# Reshaping a minibinder against an IS110 family transposase

The target is an IS110 family transposase from Actinomycetes, possibly a single domain of it. The site is mostly helical, and a 63-residue minibinder faces it with two helices.

Target sequence: MLAELTGLNRRVHDLDSTIKQLVTPLAPTLMKITGISHNSAAVLIAEIGDITRFPTSAKLARYTGAAPIPVFSADKQRRRLHRGGNRRLNSVLYTAAIVQKRFNPAAGELLQRHEPTKGPKGARRILQRHLVDVIHRAMLINQATWPHHITRHTTAA

Starting binder: MSDDDDDEKYYEEQLKKFKKRFRELLKEFEKNPNDKKLGKKFTKLIKDILDLKQEIIKEAEKQ

In silico complex, binder last:
């Protein structure tokens, strides 16, 4: 049991190290976002792919499952039927929101502003939707600058 | 355990293949930095690494 856990931890660590090496030149702007680690940036790149397929952040928000949905409509059935949000991306947004709440005063203020009317979950979803805007812009910047960033990491020792 | 040894060798081989693919993509980038297919190839490599990581975690959760 302990030896198996040690071996599994080593394999995961080696893969994480490899991910970090790949992602660092591809996603420097993404990783500047509070709550977006190299692993989260890797998930964003892998699950989104070419960011230009999402010409607006609203379209990206629907793909991630971060779009706000009116509570009083038939949306309960639609949410259950429309499990179209990417689970890996949704997890990235949730984790980023938790970190943002803890370390970014502006995120805390946004949550406090919306909690009285939307509740804690509703406020968090608003923060997550805002993070989609920030992520969308960062990914557009990173994809547009990939040749520049890759050159720096391959030629810098 | 023999199964653990085979799994270890498999994962080491996959990690070597990922690093080789990365080096090859860097060489392709040096030849043609504006090749639009490179973004897709880097994305695919990252996805394959993440999928293997998830497979390892999922198998550990079964034990």
């Amino acid at each position: 049991m302990l030896a198996e856990l040690t071996g599994l931890n080593r394999r995961v660590h080696d893969l994480d190290s490899t991910i970090k090496q790949l992602v660092t030149p591809l996603a420097p702007t993404l990783m500047k976002i509070t709550g977006i680690s190299h692993n989260s940036a890797a998930v964003l790149i892998a699950e989104i792919g070419d960011i230009t397929r999402f010409p607006t952040s609203a379209k990206l928000a629907r793909y991630t499952g971060a779009a706000p949905i009116p509570v009083f409509s038939a949306d309960k059935q639609r949410r259950r039927l429309h499990r179209g949000g990417n689970r890996r991306l949704n997890s990235v947004l949730y984790t980023a929101a938790i970190v943002q709440k803890r370390f970014n005063p502006a995120a805390g203020e946004l949550l406090q502003r919306h909690e009285p009317t939307k509740g804690p979950k509703g406020a968090r979803r608003i923060l997550q939707r805002h993070l989609v805007d920030v992520i969308h812009r960062a990914m557009l910047i990173n994809q547009a600058t990939w040749p520049h960033h890759i050159t720096r990491h391959t030629t810098a020792a | 355990m023999s199964d653990d040894d085979d799994d270890e060798k498999y994962y080491e081989e996959q990690l070597k293949k990922f690093k080789k693919r990365f080096r090859e993509l860097l060489k392709e980038f040096e030849k043609n930095p504006n090749d639009k297919k490179l973004g897709k190839k880097f994305t695919k490599l990252i996805k394959d690494i993440l999928d293997l990581k998830q497979e390892i975690i999922k198998e550990a959760e079964k034990q």

All structures here are modeled, and every verdict on binding is a prediction drawn from them, not a measurement. Each step makes substitutions in the template, the best binder so far, and is compared with it.

## Step 1: K53R

K53R is predicted to be harmless but brings no gain, so the template keeps lysine. Arginine preserves the salt bridge from helix 2 to target D16 and adds packing against target L15, but loses the hydrogen bond to target N39. These changes may cancel.

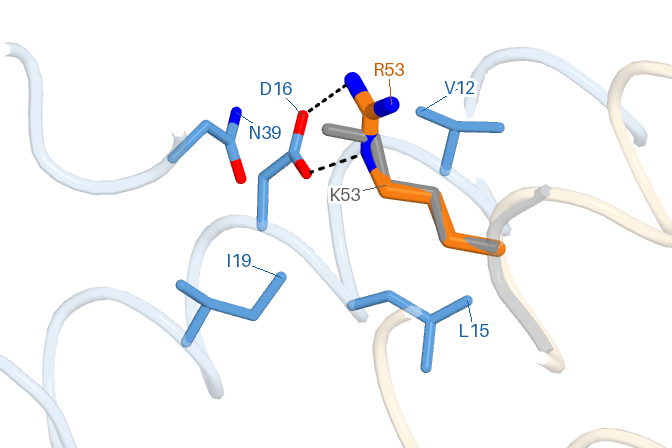
K53R near target V12, L15, D16 and N39, with the old side chain gray, the new one orange and target residues blue. In every panel, a dashed line is a polar contact in that particular model; only those that persist from model to model count as bonds in the text.

## Step 2: L45F

L45F is strongly disfavored by the calculation and is dropped. The helix 2 leucine rests against target L22, whereas the variant has no reliable placement on the target. Phenylalanine is also hydrophobic, so its larger, stiffer ring is the likely problem.

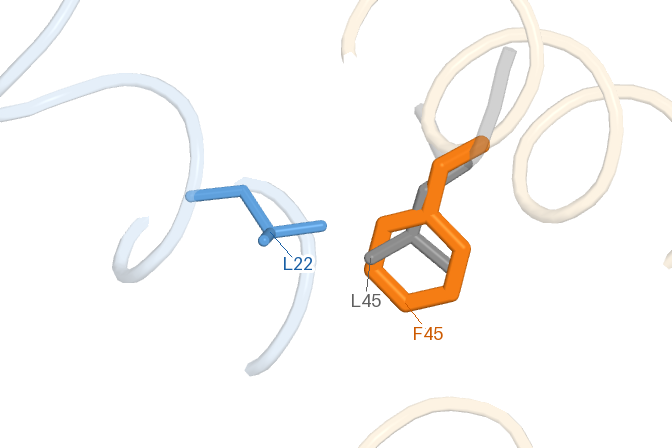
L45F beside target L22.

## Step 3: L26M, F29D and P33L

This trio ranks worse and is discarded. On helix 1, methionine loses the leucine's contact with target T154, and aspartate only grazes target P147 and I150, where phenylalanine packed. L33, in the binder's loop, finds no lasting partner. A charge beside nonpolar residues may be costly, though no substitution is isolated.

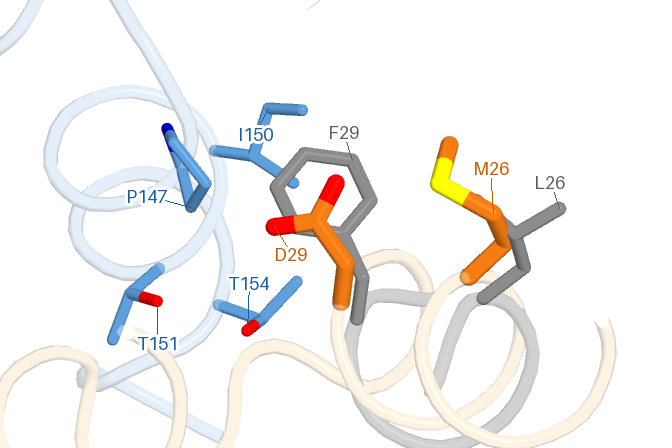
F29D and L26M near target P147, I150, T151 and T154.

## Step 4: A60I

A60I is computed to be favorable and enters the template. Alanine, late in helix 2, packs against target L8, while isoleucine also reaches target N9. Nearby, binder I56 and E59 gain packing too. The larger hydrophobic side chain probably fills space that alanine leaves empty.

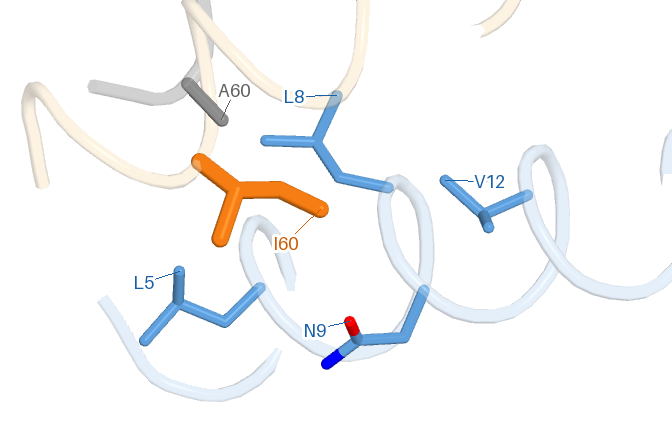
A60I among target L5, L8, N9 and V12.

## Step 5: L52W and I56A

Together, L52W and I56A are predicted to be harmful, and the template stands. Tryptophan meets target L15 just as leucine does. Alanine, however, only brushes target L8 and V12 and loses target R11, all of which isoleucine covers. This thinner packing along helix 2 may explain the decline.

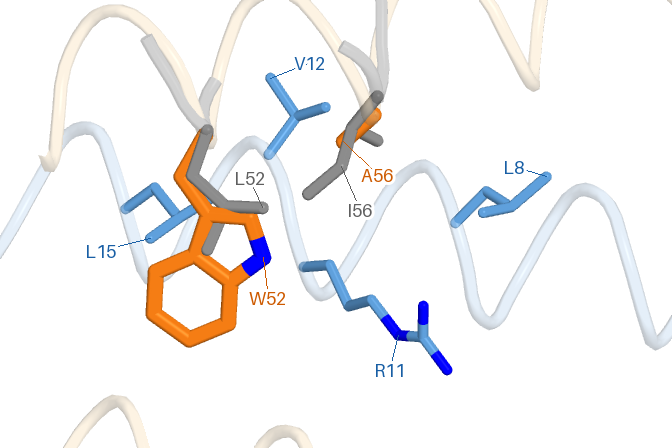
I56A and L52W facing target L8, R11, V12 and L15.

## Step 6: E8Q, L50Q and D51L

The calculation disfavors this set, so none is kept. Glutamine at binder position 8 trades salt bridges with target R10 and R11 for a hydrogen bond to R11. Binder Q50 leaves target A42 and V43 for I19, and binder L51 cannot pair with target R88. Lost charge pairing and a polar group in a hydrophobic patch could both contribute.

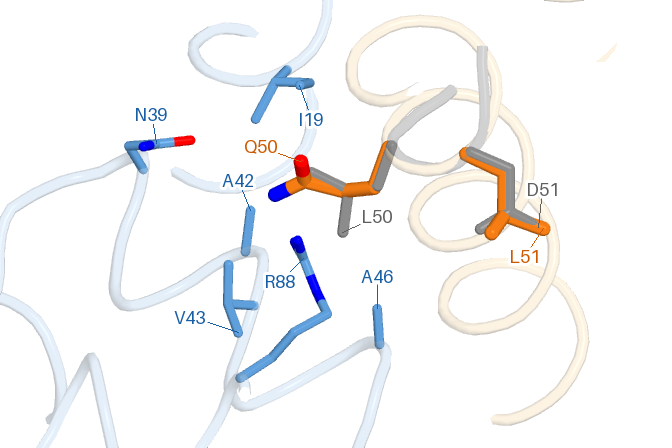
L50Q and D51L near target I19, A42, V43 and R88.

## Step 7: Y11N and I49E

The pair ranks far worse and is rejected, with no trustworthy bound arrangement. In the template, binder Y11 packs against target R11 and L15 and hydrogen-bonds to the R11 backbone, while binder I49 lies against target L15 and I19. Burying glutamate there is probably expensive, and asparagine offers much less surface than tyrosine.

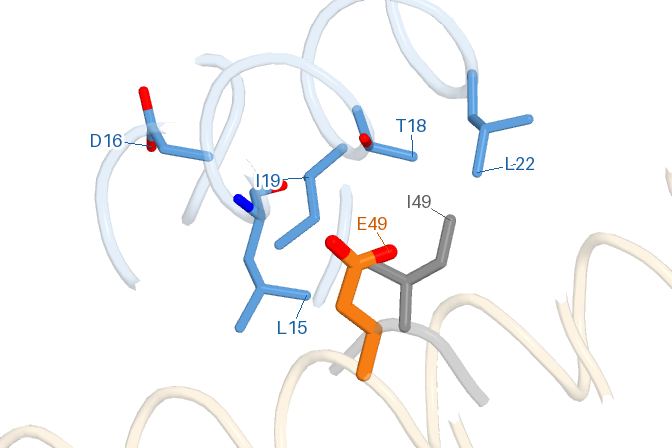
I49E near target L15, T18, I19 and L22.

## Step 8: F18W, I46Y and I56W

These substitutions are computed to be highly unfavorable and are set aside. The model cannot dock the variant with confidence. The original side chains all pack on the target: F18 against L15, I46 against L22, A42 and I45, and I56 against L8, R11 and V12. Enlarging them together plausibly crowds the interface.

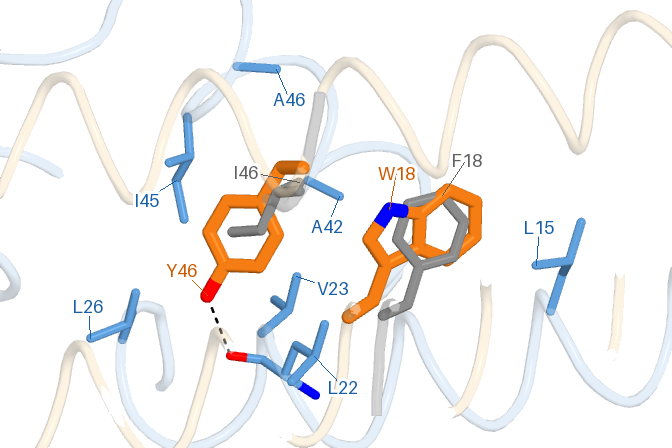
I46Y and F18W near target L15, L22, A42 and I45.

## Step 9: D7E, L50W and Q54D

This combination is predicted to be harmful, leaving the template unchanged. Binder W50 adds target I19 and N39 to its packing, and binder D54 forms a salt bridge with target R88. Binder E7 loses only a glancing contact with target R11. The contacts do not explain the result: touching more is no guarantee of fitting better.

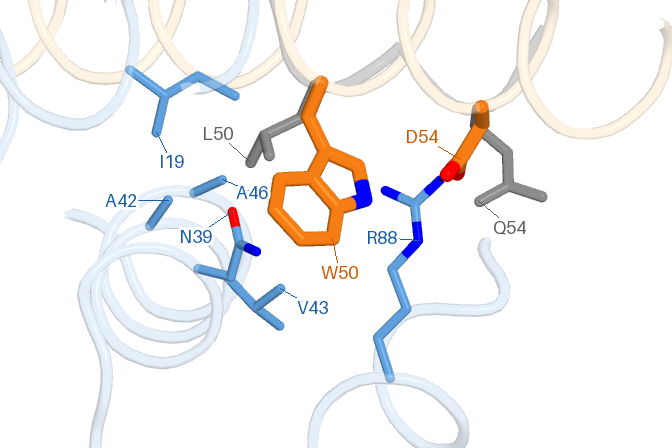
L50W and Q54D near target I19, N39, A42, V43 and R88.

## Step 10: L15Y, L26S and E59L

The variant ranks about level with the template and is not adopted. Binder Y15 packs against target D14 as leucine does, binder S26 sits closer to target T154, and binder L59 eases away from target L8. Elsewhere, a hydrogen bond to target Q21 appears while binder F42 loses packing, so gains and losses may balance.

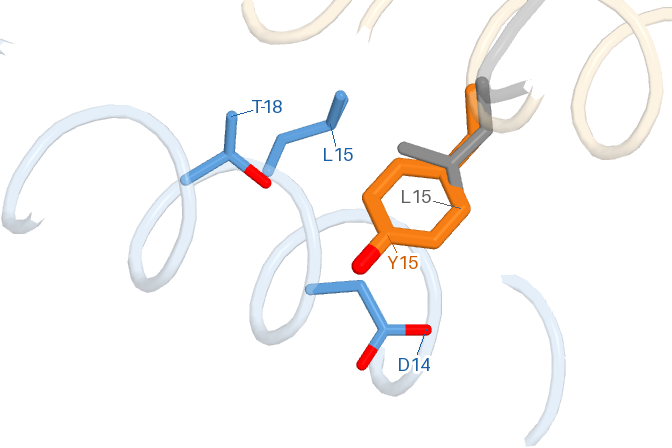
L15Y beside target D14, L15 and T18.

## Step 11: E8L and Y11F

E8L with Y11F is disfavored by the calculation, and the template stays. Leucine exchanges salt bridges to target R10 and R11 for packing on target G7 and L8. Phenylalanine, lacking a hydroxyl, loses the hydrogen bond to the target R11 backbone and shifts from target R11 and L15 to L8. Either change on helix 1 could be responsible.

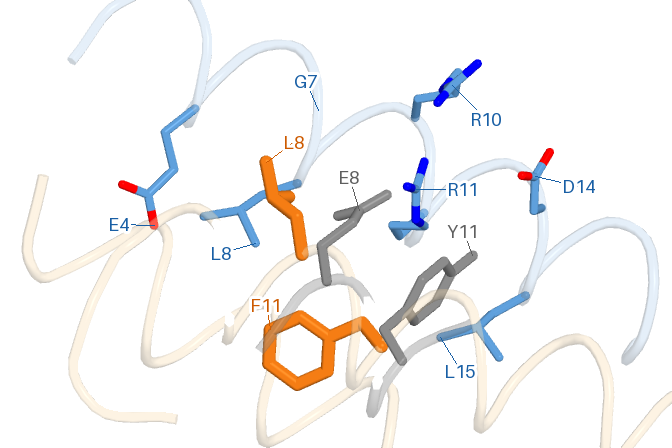
Y11F and E8L near target G7, L8, R10, R11 and L15.

## Step 12: I56W

On its own, I56W ranks far worse and is discarded. Tryptophan keeps contact with target R11 but loses target L8 and V12, and binder F18 and I46 also lose packing. The ring seems too bulky for this spot, which could suffice to explain step 8.

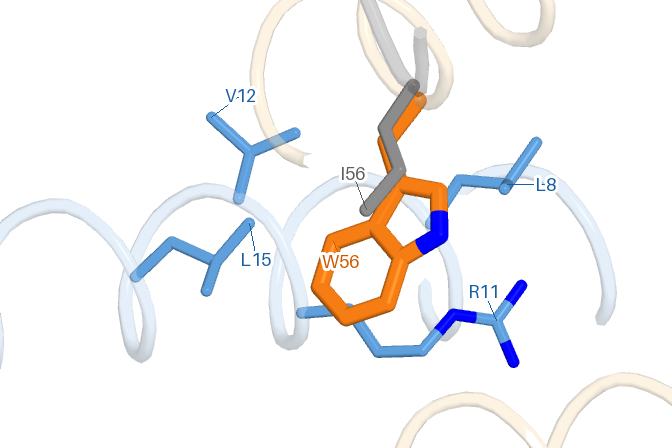
I56W facing target L8, R11, V12 and L15.

## Step 13: F29A and G39Y

This pair is predicted to be helpful and joins the template. On helix 1, alanine gives up packing on target P147 and I150 and meets target W146. On helix 2, tyrosine packs against target Q143 and W146, where glycine hardly made contact. Moving bulk between the helices may suit this surface, although neither substitution is tested alone.

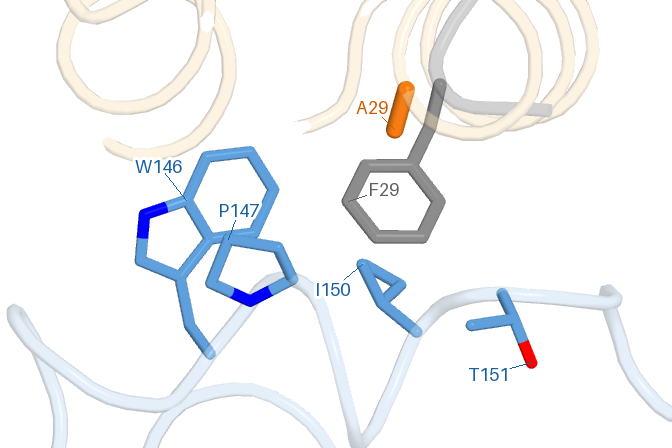
F29A near target W146, P147, I150 and T151.

## Step 14: E8L, F22Q and L26F

The calculation favors all three together, and they are carried forward. Binder F26 extends from target I150 to L22 and P25. Binder Q22 still packs on target L22 and now hydrogen-bonds to target Q21, so the smaller residue may leave room for the new ring. Binder L8 again packs on target G7 and L8. Its presence here casts suspicion on Y11F in step 11, though the template has since changed.

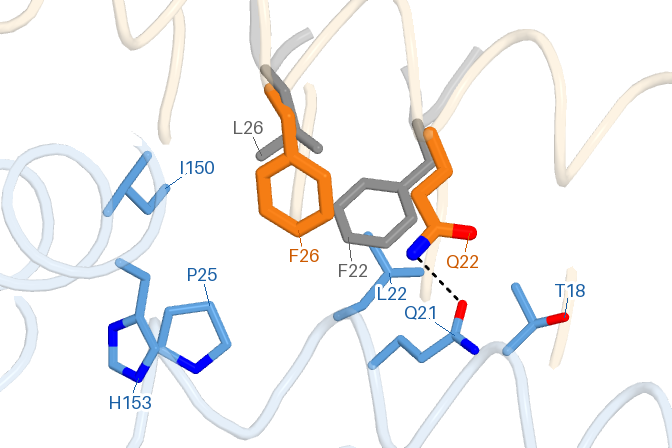
L26F and F22Q near target Q21, L22, P25 and I150.

## Step 15: D5Q, K47Y and I56V

These are computed to be roughly neutral and are not retained. Binder position 5 has no persistent target contact either way. Tyrosine gives up the lysine's salt bridge with target E47 but packs against it and avoids the like charge of target R88, possibly an even trade. Valine preserves the isoleucine's packing on target L8 and V12.

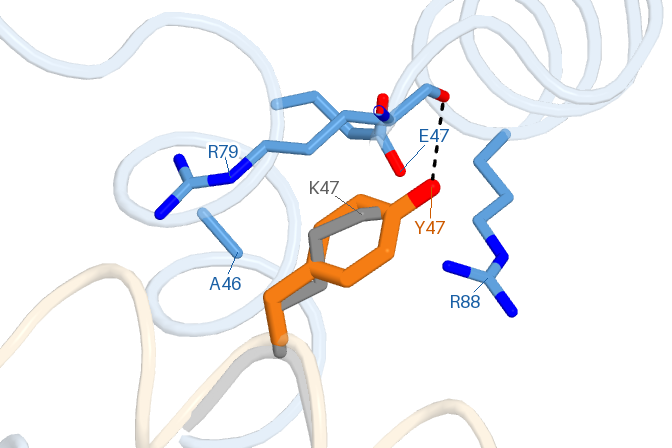
K47Y near target A46, E47 and R88.

## Step 16: K19Q, K47Y and D51N

This set is predicted to be harmless, without improving on the template, and is left out. Binder position 19 only skims target T18 before and after, and binder Y47 repeats its trade. Asparagine turns the salt bridge with target R88 into a hydrogen bond, suggesting that binder position 51 can manage without a charge.

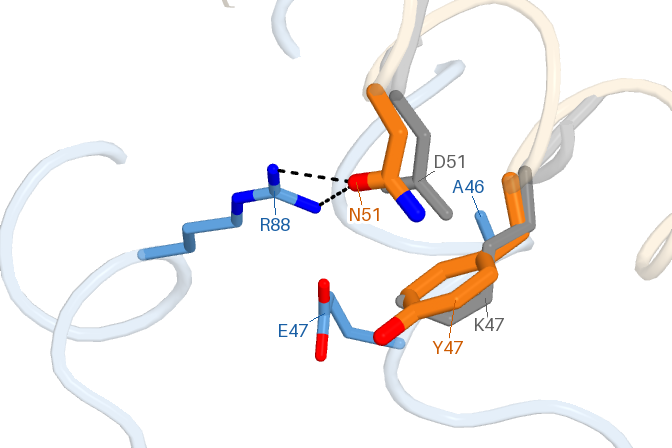
K47Y and D51N near target A46, E47 and R88.

## The final design

The best design is the template from step 14, carrying E8L, F22Q, L26F, F29A, G39Y and A60I. It is computed to be far more favorable than the start, and its interface is modeled with confidence.

Final binder: MSDDDDDLKYYEEQLKKFKKRQRELFKEAEKNPNDKKLYKKFTKLIKDILDLKQEIIKEIEKQ

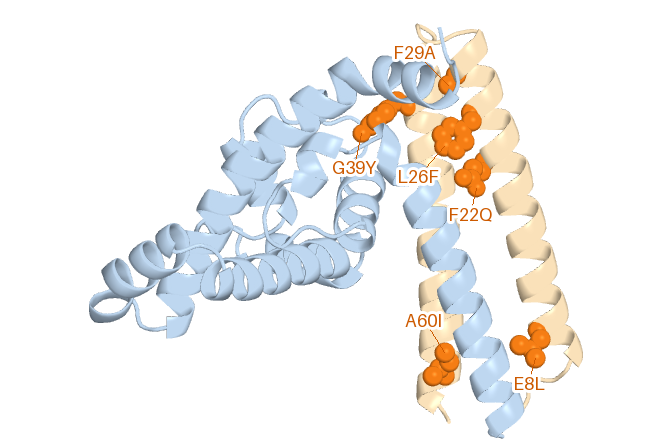
The final complex, with the target pale blue, the binder pale orange and side chains that differ from the start as orange spheres.

## What this target wants

The predictions favor a hydrophobic face of well-sized side chains. Binder L45, I46, I49 and L50 cover target L15, I19, L22, A42 and V43. Near target L8 and V12, the favored residues are isoleucine at binder position 60, the only gain traced to a single substitution, and isoleucine or valine at 56.

Aromatic residues appear to suit binder positions 26, 39 and 42, toward target P25, W146 and I150, with Q22 and A29 alongside. Binder Y11 is worth keeping against target R11. Polar partners complete the interface, with lysine or arginine at binder position 53 for target D16 and aspartate or asparagine at 51 for target R88.

The clearest things to avoid are phenylalanine at binder position 45 and tryptophan at 56. With less certainty, since they come from combined substitutions, the predictions also discourage acidic residues at 29 and 49, alanine at 56, and glutamine or tryptophan at 50.